# Substitutions in a nanobody directed at flavoredoxin

The target is flavoredoxin from Clostridia.

Target sequence: MREMKFSDMSKEMLEQLQRGAFITVKDKDGNTNTMTIAWGSIGYMWNKPIFTAMVRYSRYTYDIIERSNEFTVSFPINNDLKNELSICGRKSGRDIDKFKDCNLNPLESKNVDAPIIKECDLYMECKVVYKQEMNEDGFLDNNVKDKCYPDGDYHVLYYGEILSVYMND

Starting nanobody, numbered sequentially along the chain: QVQLQESGGGLVQPGGSLRLSCAASGSTSGIKIMGWYRQVPGKERELVATIFENGKTYFADSARGRFTISRGNAKNTVYLQMNNLKPEDTAVYYCWSRGEYPDDEPTWGQGTQVTVSS

Co-folded model of the target and the binder:
């Protein structure tokens, strides 16, 4: 696998993110989940490369990331995983084994306990350095709030230091 | 199959209080969000409050500061404590529940009438 700077493929990562990527988490008890994400950011804060992940309170991933403070993001840049992204964005890992049901194979990551997904080709490993619960008063555009959070199921923002970015050749 | 049963509605004077209850039965292990909507005849249902499995709560602006939401010890019952009630709080109050994802089909209770008038 080829190591790279967090900025080397940032365009491709952000374009793929809009079509979906997999966030994967694992706690110390071995509870593991993957979930489709389509929102986030790549930036530079606190003299660190940062991926900002967004996870709603209702998600199984929330329960795990709150304990682990680590995650990976697996991007299917060159592989068509549209069906798998749809399932992992609509089904709970409490209810199904997403890895088995989607034929997704977890692989050991380099720097964190959370695995990567073999069937993807671009990987990011992150350790959370800061988290922020959304405050509804922060929405200056109420259309965004009303459309995205009609049930009050807000995201937590997890600012993850990007420890490694690498790609399959 | 989840079934929701509301209770605690009734007639109350302005400034009064009511406590609504919602008991969930059936296959309740999939419930991640419970809460309350209300509906005035001729209007769409509006969210009042939600409570998540992790204990986090959310309130619509009309309810914030006056209402509280909580779970019972067995976590199959949700309570809405309504204080300082106003005539504009008159509505049918529906308990609802949902799974983890917004595309999951919600379950609704039958509704309980709350009437605030002198």
């Amino acid at each position: 696998m080829r190591e790279m700077k967090f900025s080397d493929m940032s365009k491709e990562m952000l374009e793929q993110l809009q079509r979906g990527a997999f966030i994967t988490v694992k706690d110390k008890d071995g509870n593991t989940n993957t979930m489709t994400i389509a929102w986030g950011s790549i930036g530079y804060m606190w003299n660190k490369p940062i991926f900002t992940a967004m996870v709603r309170y209702s998600r199984y991933t929330y329960d795990i990331i709150e304990r682990s403070n680590e995650f990976t993001v697996s991007f299917p840049i060159n592989n068509d995983l549209k069906n798998e992204l749809s399932i992992c964005g609509r089904k709970s890992g409490r209810d199904i084994d997403k890895f088995k049901d989607c034929n997704l194979n977890p692989l050991e990551s380099k720097n964190v306990d959370a695995p990567i997904i073999k069937e993807c080709d671009l990987y990011m490993e992150c350790k959370v350095v800061y988290k922020q619960e959304m405050n509804e008063d922060g929405f200056l555009d109420n259309n965004v709030k009303d459309k995205c959070y009609p049930d009050g199921d807000y995201h937590v923002l997890y600012y993850g230091e990007i420890l490694s970015v690498y790609m399959n050749d | 199959q989840v079934q929701l049963q509301e209770s605690g509605g009734g007639l109350v004077q302005p400034g009064g209080s009511l406590r609504l209850s919602c008991a969930a039965s059936g296959s309740t292990s999939g419930i991640k969000i419970m809460g309350w909507y209300r509906q005035v005849p001729g209007k769409e249902r509006e969210l009042v409050a939600t409570i998540f499995e992790n204990g986090k709560t959310y309130f619509a602006d009309s309810a914030r500061g006056r209402f509280t939401i909580s779970r019972g010890n067995a976590k199959n019952t949700v309570y809405l404590q309504m204080n300082n009630l106003k005539p504009e709080d008159t509505a049918v109050y529906y308990c609802w529940s949902r799974g983890e994802y917004p595309d999951d089909e919600p379950t609704w209770g039958q509704g309980t009438q709350v009437t605030v008038s002198s």

All structures and changes in binding described here are computed predictions, not measurements.

## 1. Mutant R98->I

In the nanobody's CDR3, R98 forms salt bridges with target D151 and D153, while lying near the like charge of target R59. Benchmarked against the starting design, R98->I ranks lower for predicted binding.

The mutant cannot be placed reliably on the target. Pairing with the aspartates probably outweighs any repulsion from R59, and the arginine stays.

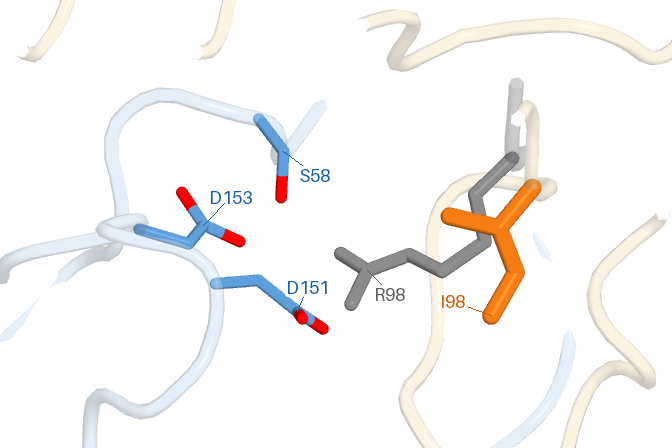
R98->I beside target S58, D151 and D153, with the old side chain in gray, the new one in orange and target residues in blue. Only one of the repeated predictions is pictured each time, with dashes for its possible hydrogen bonds; some don't hold up in repeat predictions, and the text doesn't count them.

## 2. Mutant F52->N + R98->N

F52 in CDR2 rests against target D153, one of the two partners of binder R98. This pair of substitutions is best read as a predicted downgrade to binding.

No dependable pose emerges, and the starting design stands. Asparagine supplies neither an aromatic surface nor a positive charge, so either loss could be responsible.

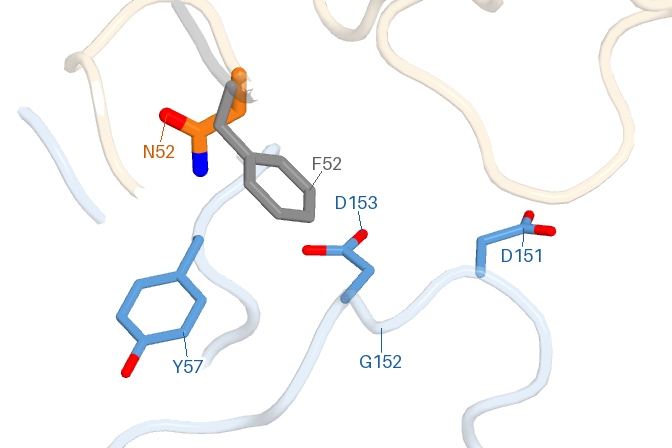
F52->N, overlaid on the earlier design's pose, with target Y57, D151, G152 and D153.

## 3. Mutant E53->S + D104->L

E53 in CDR2 forms a salt bridge with target R94, and D104 in CDR3 grazes target R90. The mutant is expected to bind about as well as the starting design.

Neither new residue holds a steady contact, and neither is kept. The bridge to R94 appears dispensable, perhaps because binder E100 also pairs with that arginine.

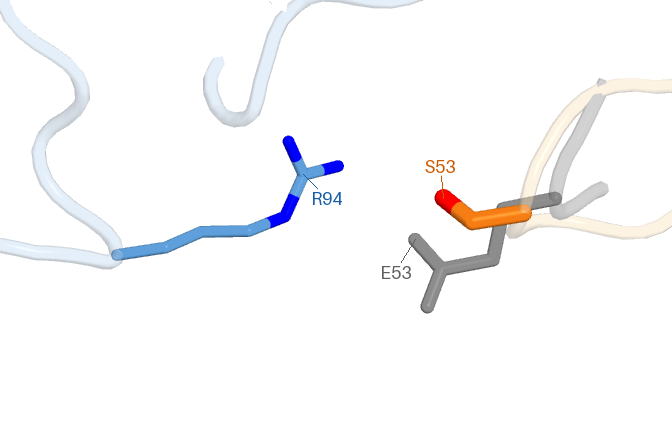
E53->S beside target R94.

## 4. Mutant D103->N

D103 in CDR3 has no lasting contact with the target. Set against the starting design, D103->N ranks about equally for predicted binding.

The asparagine only brushes target R90, which suggests that this position is too peripheral for its charge to matter much. D103 is retained.

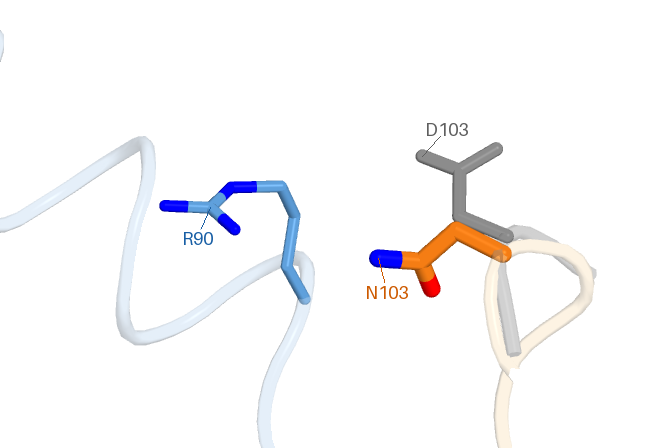
D103->N beside target R90.

## 5. Mutant Y101->F + P102->I

In CDR3, Y101 lies against target R59, G89, R90 and K91, while P102 just reaches R59. Together the substitutions amount to a predicted upgrade to binding, and the mutant becomes the best design so far.

F101 still meets target R59, R90 and K91, and I102 finds target P150. Elsewhere, binder D61 settles against target E136 as binder R64 loses its salt bridge there. Binder R98 is no longer close to target R59, and binder E100 loses a hydrogen bond to the backbone of target Y60. The new nonpolar contact with proline is a plausible source of the gain, but the two substitutions are not tested separately.

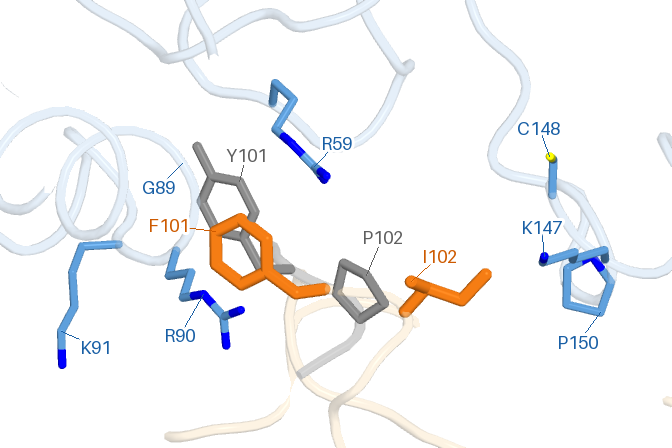
Y101->F + P102->I with target R59, G89, R90, K91, K147, C148 and P150.

## 6. Mutant E53->Q + K56->F

Binder E53 now only skims target R94, while K56, also in CDR2, leans on target Y57 and forms a salt bridge with target E133. The mutant is expected to bind less tightly than the best design so far.

Q53 remains marginal, and F56 keeps the contact with Y57 but cannot pair with E133. Among other shifts, binder R98 loses its bridge to target D153 and binder F52 leaves Y57, although binder R64 regains target E136. The lost ion pairs may explain the decline, and neither substitution is kept.

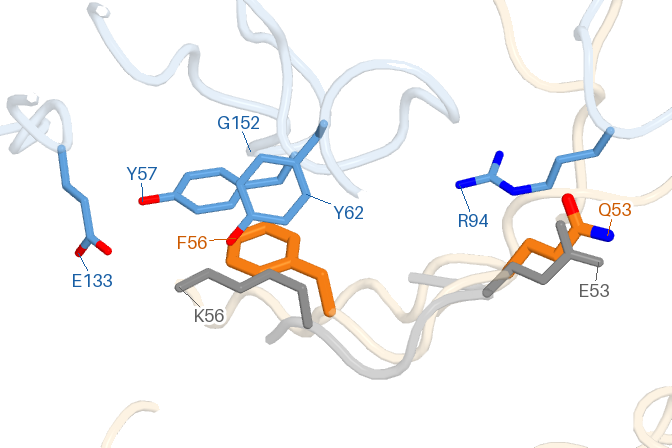
E53->Q + K56->F with target Y57, Y62, R94, E133 and G152.

## 7. Mutant E53->L

Here binder E53, with its glancing contact to target R94, changes alone. Compared with the best design so far, E53->L ranks higher for predicted binding and is carried forward.

L53 packs against R94, and binder F101 gains contact with target S92. Arginine offers a hydrocarbon stalk as well as a charge, and leucine probably uses that surface better than a loosely engaged glutamate or the polar serine and glutamine tried earlier.

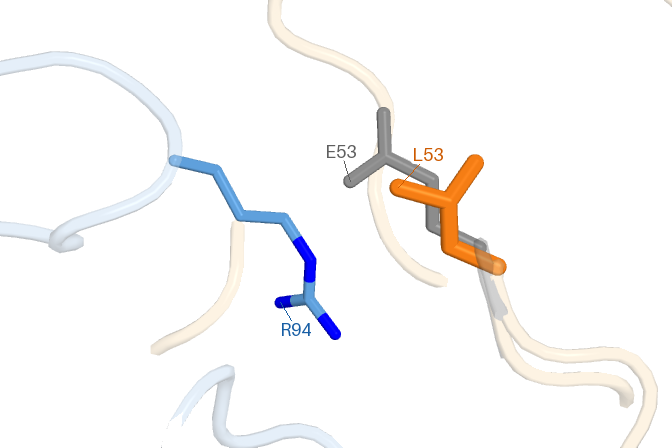
E53->L beside target R94.

## 8. Mutant F101->W

Binder F101 sits against target R59, G89, R90, K91 and S92. F101->W can be regarded as a predicted downgrade to binding.

Tryptophan adds a hydrogen bond to the R90 backbone but gives up S92. Binder L53 and D61 also lose their packing on target R94 and E136, respectively, and binder R98 loses its bridge to target D153. The larger ring may fit only by shifting the rest of the interface, and phenylalanine stays.

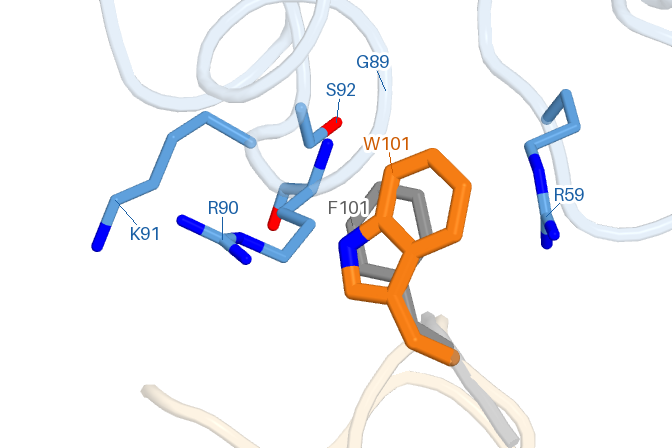
F101->W with target R59, G89, R90, K91 and S92.

## 9. Mutant F52->L + R98->G

Binder F52 contacts target Y57, S58 and D153, and binder R98 bridges target D151 and D153. The mutant is expected to bind far more weakly than the best design so far.

It has no trustworthy pose and is set aside. Glycine removes both salt bridges and may loosen CDR3, although the share owed to losing the ring at position 52 is unknown.

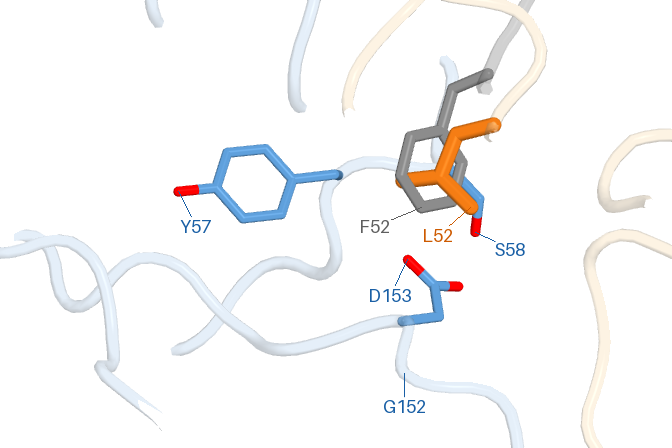
F52->L with target Y57, S58, G152 and D153.

## 10. Mutant T50->R + R98->T

T50 in CDR2 hydrogen-bonds to the backbone of target D151, while binder R98 pairs with that aspartate and D153. Benchmarked against the best design so far, the mutant ranks far lower for predicted binding.

The complex is too uncertain to assign contacts, and both substitutions are dropped. An arginine at position 50 apparently cannot stand in for R98, and it may crowd a site that suits the small threonine.

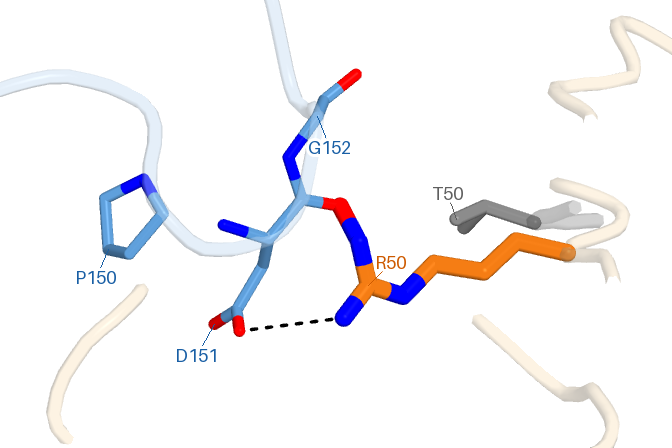
T50->R with target P150, D151 and G152.

## 11. Mutant K56->D + R98->S

Binder K56 touches target Y57 and pairs with E133, and binder R98 pairs with target D151 and D153. The combination represents a large predicted downgrade to binding.

No reliable placement is found, and the mutant is discarded. A likely reason is that two positive charges facing acidic target residues disappear, while the new aspartate could repel E133.

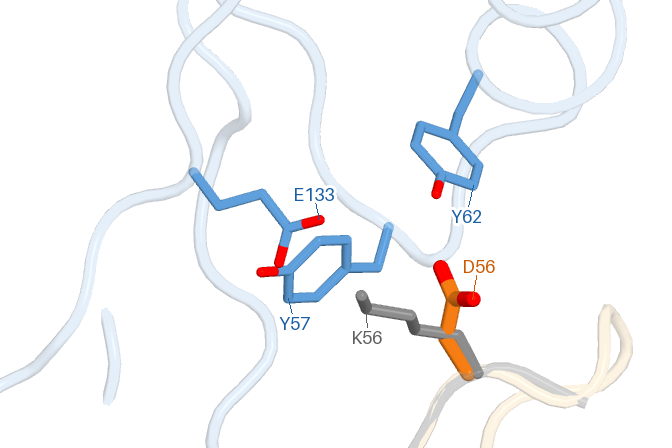
K56->D, overlaid on the earlier design's pose, with target Y57, Y62 and E133.

## 12. Mutant Y58->A

Y58 in CDR2 hydrogen-bonds to target E136 and Y154 and rests on target G152 and Y154. Y58->A is expected to bind about as well as the best design so far.

Alanine keeps only the G152 contact, while binder R64 recovers its salt bridge with E136. That bridge may compensate, or the tyrosine may contribute less than its contacts suggest. The substitution is not adopted.

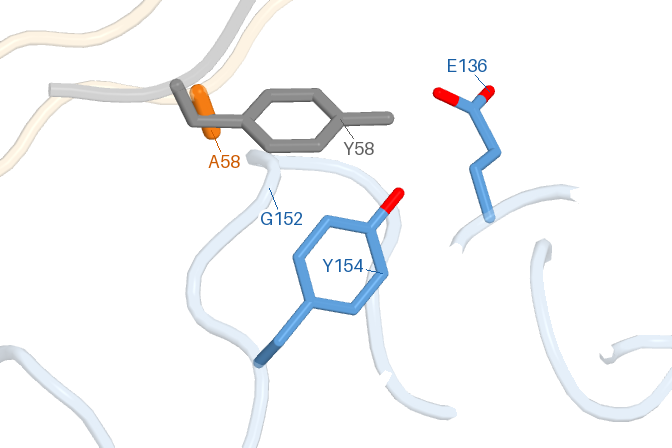
Y58->A with target E136, G152 and Y154.

## 13. Mutant F101->L

The ring of binder F101 spans target R59 and the stretch from G89 to S92. Set against the best design so far, F101->L ranks far lower for predicted binding.

Leucine reaches only R59 and R90, and neighboring binder E100 trades its backbone hydrogen bond to R59 for a salt bridge. Taken with the tryptophan result, this suggests that the site prefers a flat ring of moderate size. F101 is retained.

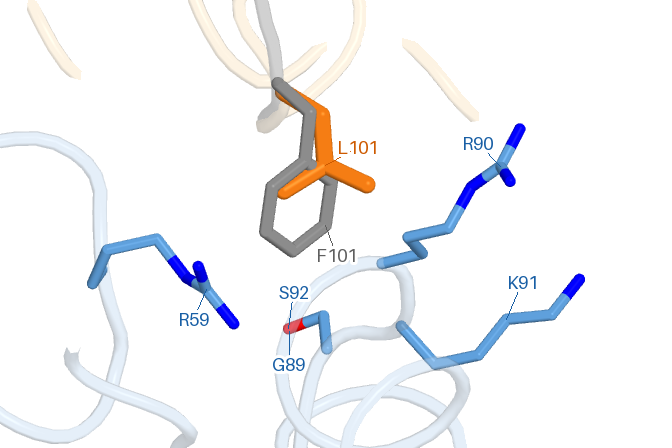
F101->L with target R59, G89, R90, K91 and S92.

## 14. Mutant N54->H

N54 in CDR2 hydrogen-bonds to target D63 and the backbone of target Y57, and it touches target Y62. N54->H amounts to a large predicted downgrade to binding.

Histidine keeps the backbone bond and lies against both tyrosines, but the bond to D63 is gone. Contacts around target E136 also rearrange, and binder R98 approaches target R59. The compact amide probably satisfies both polar partners in a way the bulkier ring cannot, and N54 stays.

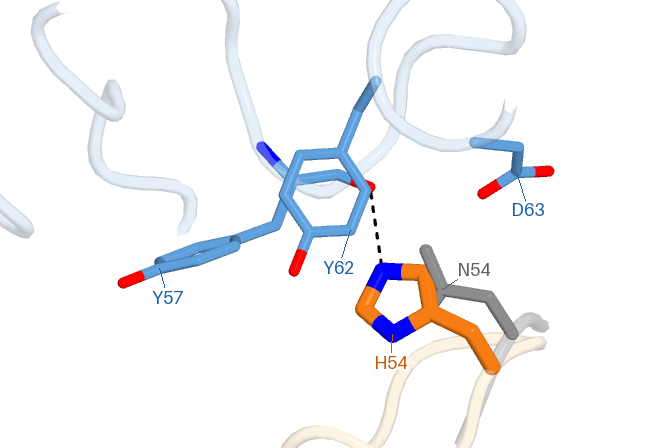
N54->H with target Y57, Y62 and D63.

## 15. Mutant P106->R

P106, near the end of CDR3, makes no stable contact with the target. P106->R is expected to bind more tightly than the best design so far and is carried forward.

R106 forms a salt bridge with target D151, which already pairs with binder R98. The added attraction to this acidic loop plausibly accounts for the gain, even though R98 again sits near the like charge of target R59.

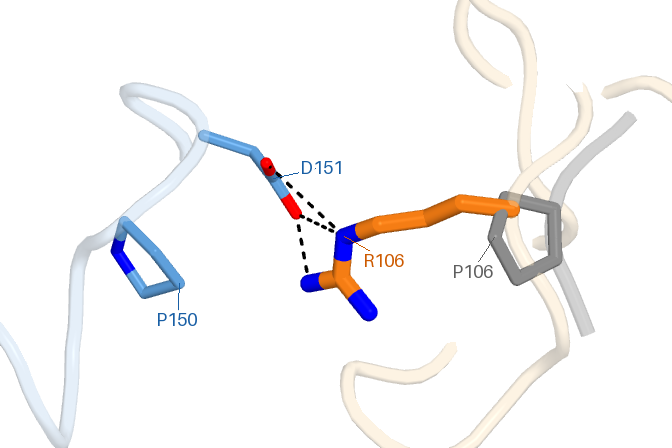
P106->R with target P150 and D151.

## 16. Mutant Y58->K + F101->L

Binder Y58 rests on target G152 and Y154, and binder F101 on target R59, R90, K91 and S92. Compared with the best design so far, the mutant ranks lower for predicted binding.

K58 turns to target Y57 and forms a salt bridge with target E133, while L101 again reaches only R59 and R90. Binder E100 once more exchanges its backbone bond to R59 for a salt bridge, and it also bonds to the backbone of target Y60, while binder I102 touches target R56. Given its effect alone, leucine is the probable liability, and neither substitution is kept.

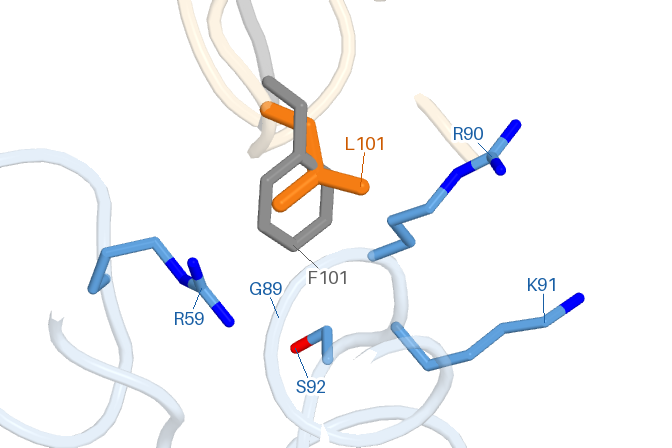
F101->L in the double mutant, with target R59, G89, R90, K91 and S92.

## What the target asks of a binder

The best design overall carries E53->L + Y101->F + P102->I + P106->R. It ranks far above the start for predicted binding, and its interface is modelled with confidence.

Final sequence: QVQLQESGGGLVQPGGSLRLSCAASGSTSGIKIMGWYRQVPGKERELVATIFLNGKTYFADSARGRFTISRGNAKNTVYLQMNNLKPEDTAVYYCWSRGEFIDDERTWGQGTQVTVSS

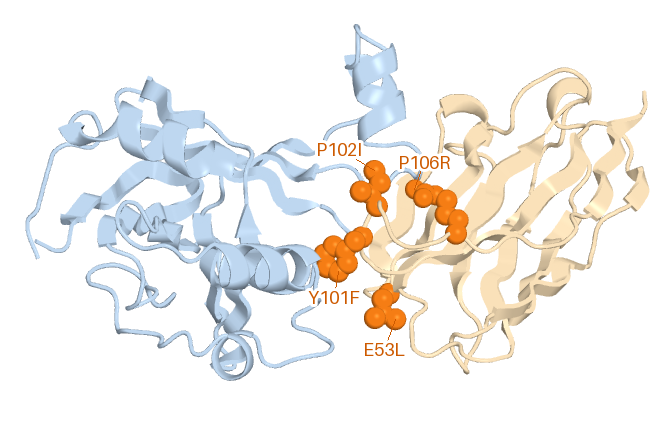
The whole final complex, with the target in pale blue, the binder in pale orange and the side chains that differ from the start as orange spheres.

The predictions favor positive charge facing the target's acidic loop, with binder R98 bridging D151 and D153 and binder R106 reinforcing D151. Every mutant lacking R98 fares worse and loses a dependable pose, although only one isolates that position. Binder T50, F52 and K56 also appear worth keeping, but they change only in double mutants.

Against the target's basic residues, the predictions favor well-fitted nonpolar side chains: a single aromatic ring at binder position 101 for target R59, R90 and K91, and leucine at 53 for target R94. Isoleucine at 102, against target P150, is favored in combination with F101. Position 54 is best served by asparagine, which links target D63 and the Y57 backbone, whereas binder positions 58, 103 and 104 appear more tolerant.

The changes to avoid, on these predictions, are removing R98, replacing the ring at 101 with leucine or tryptophan, and exchanging the amide at 54 for histidine.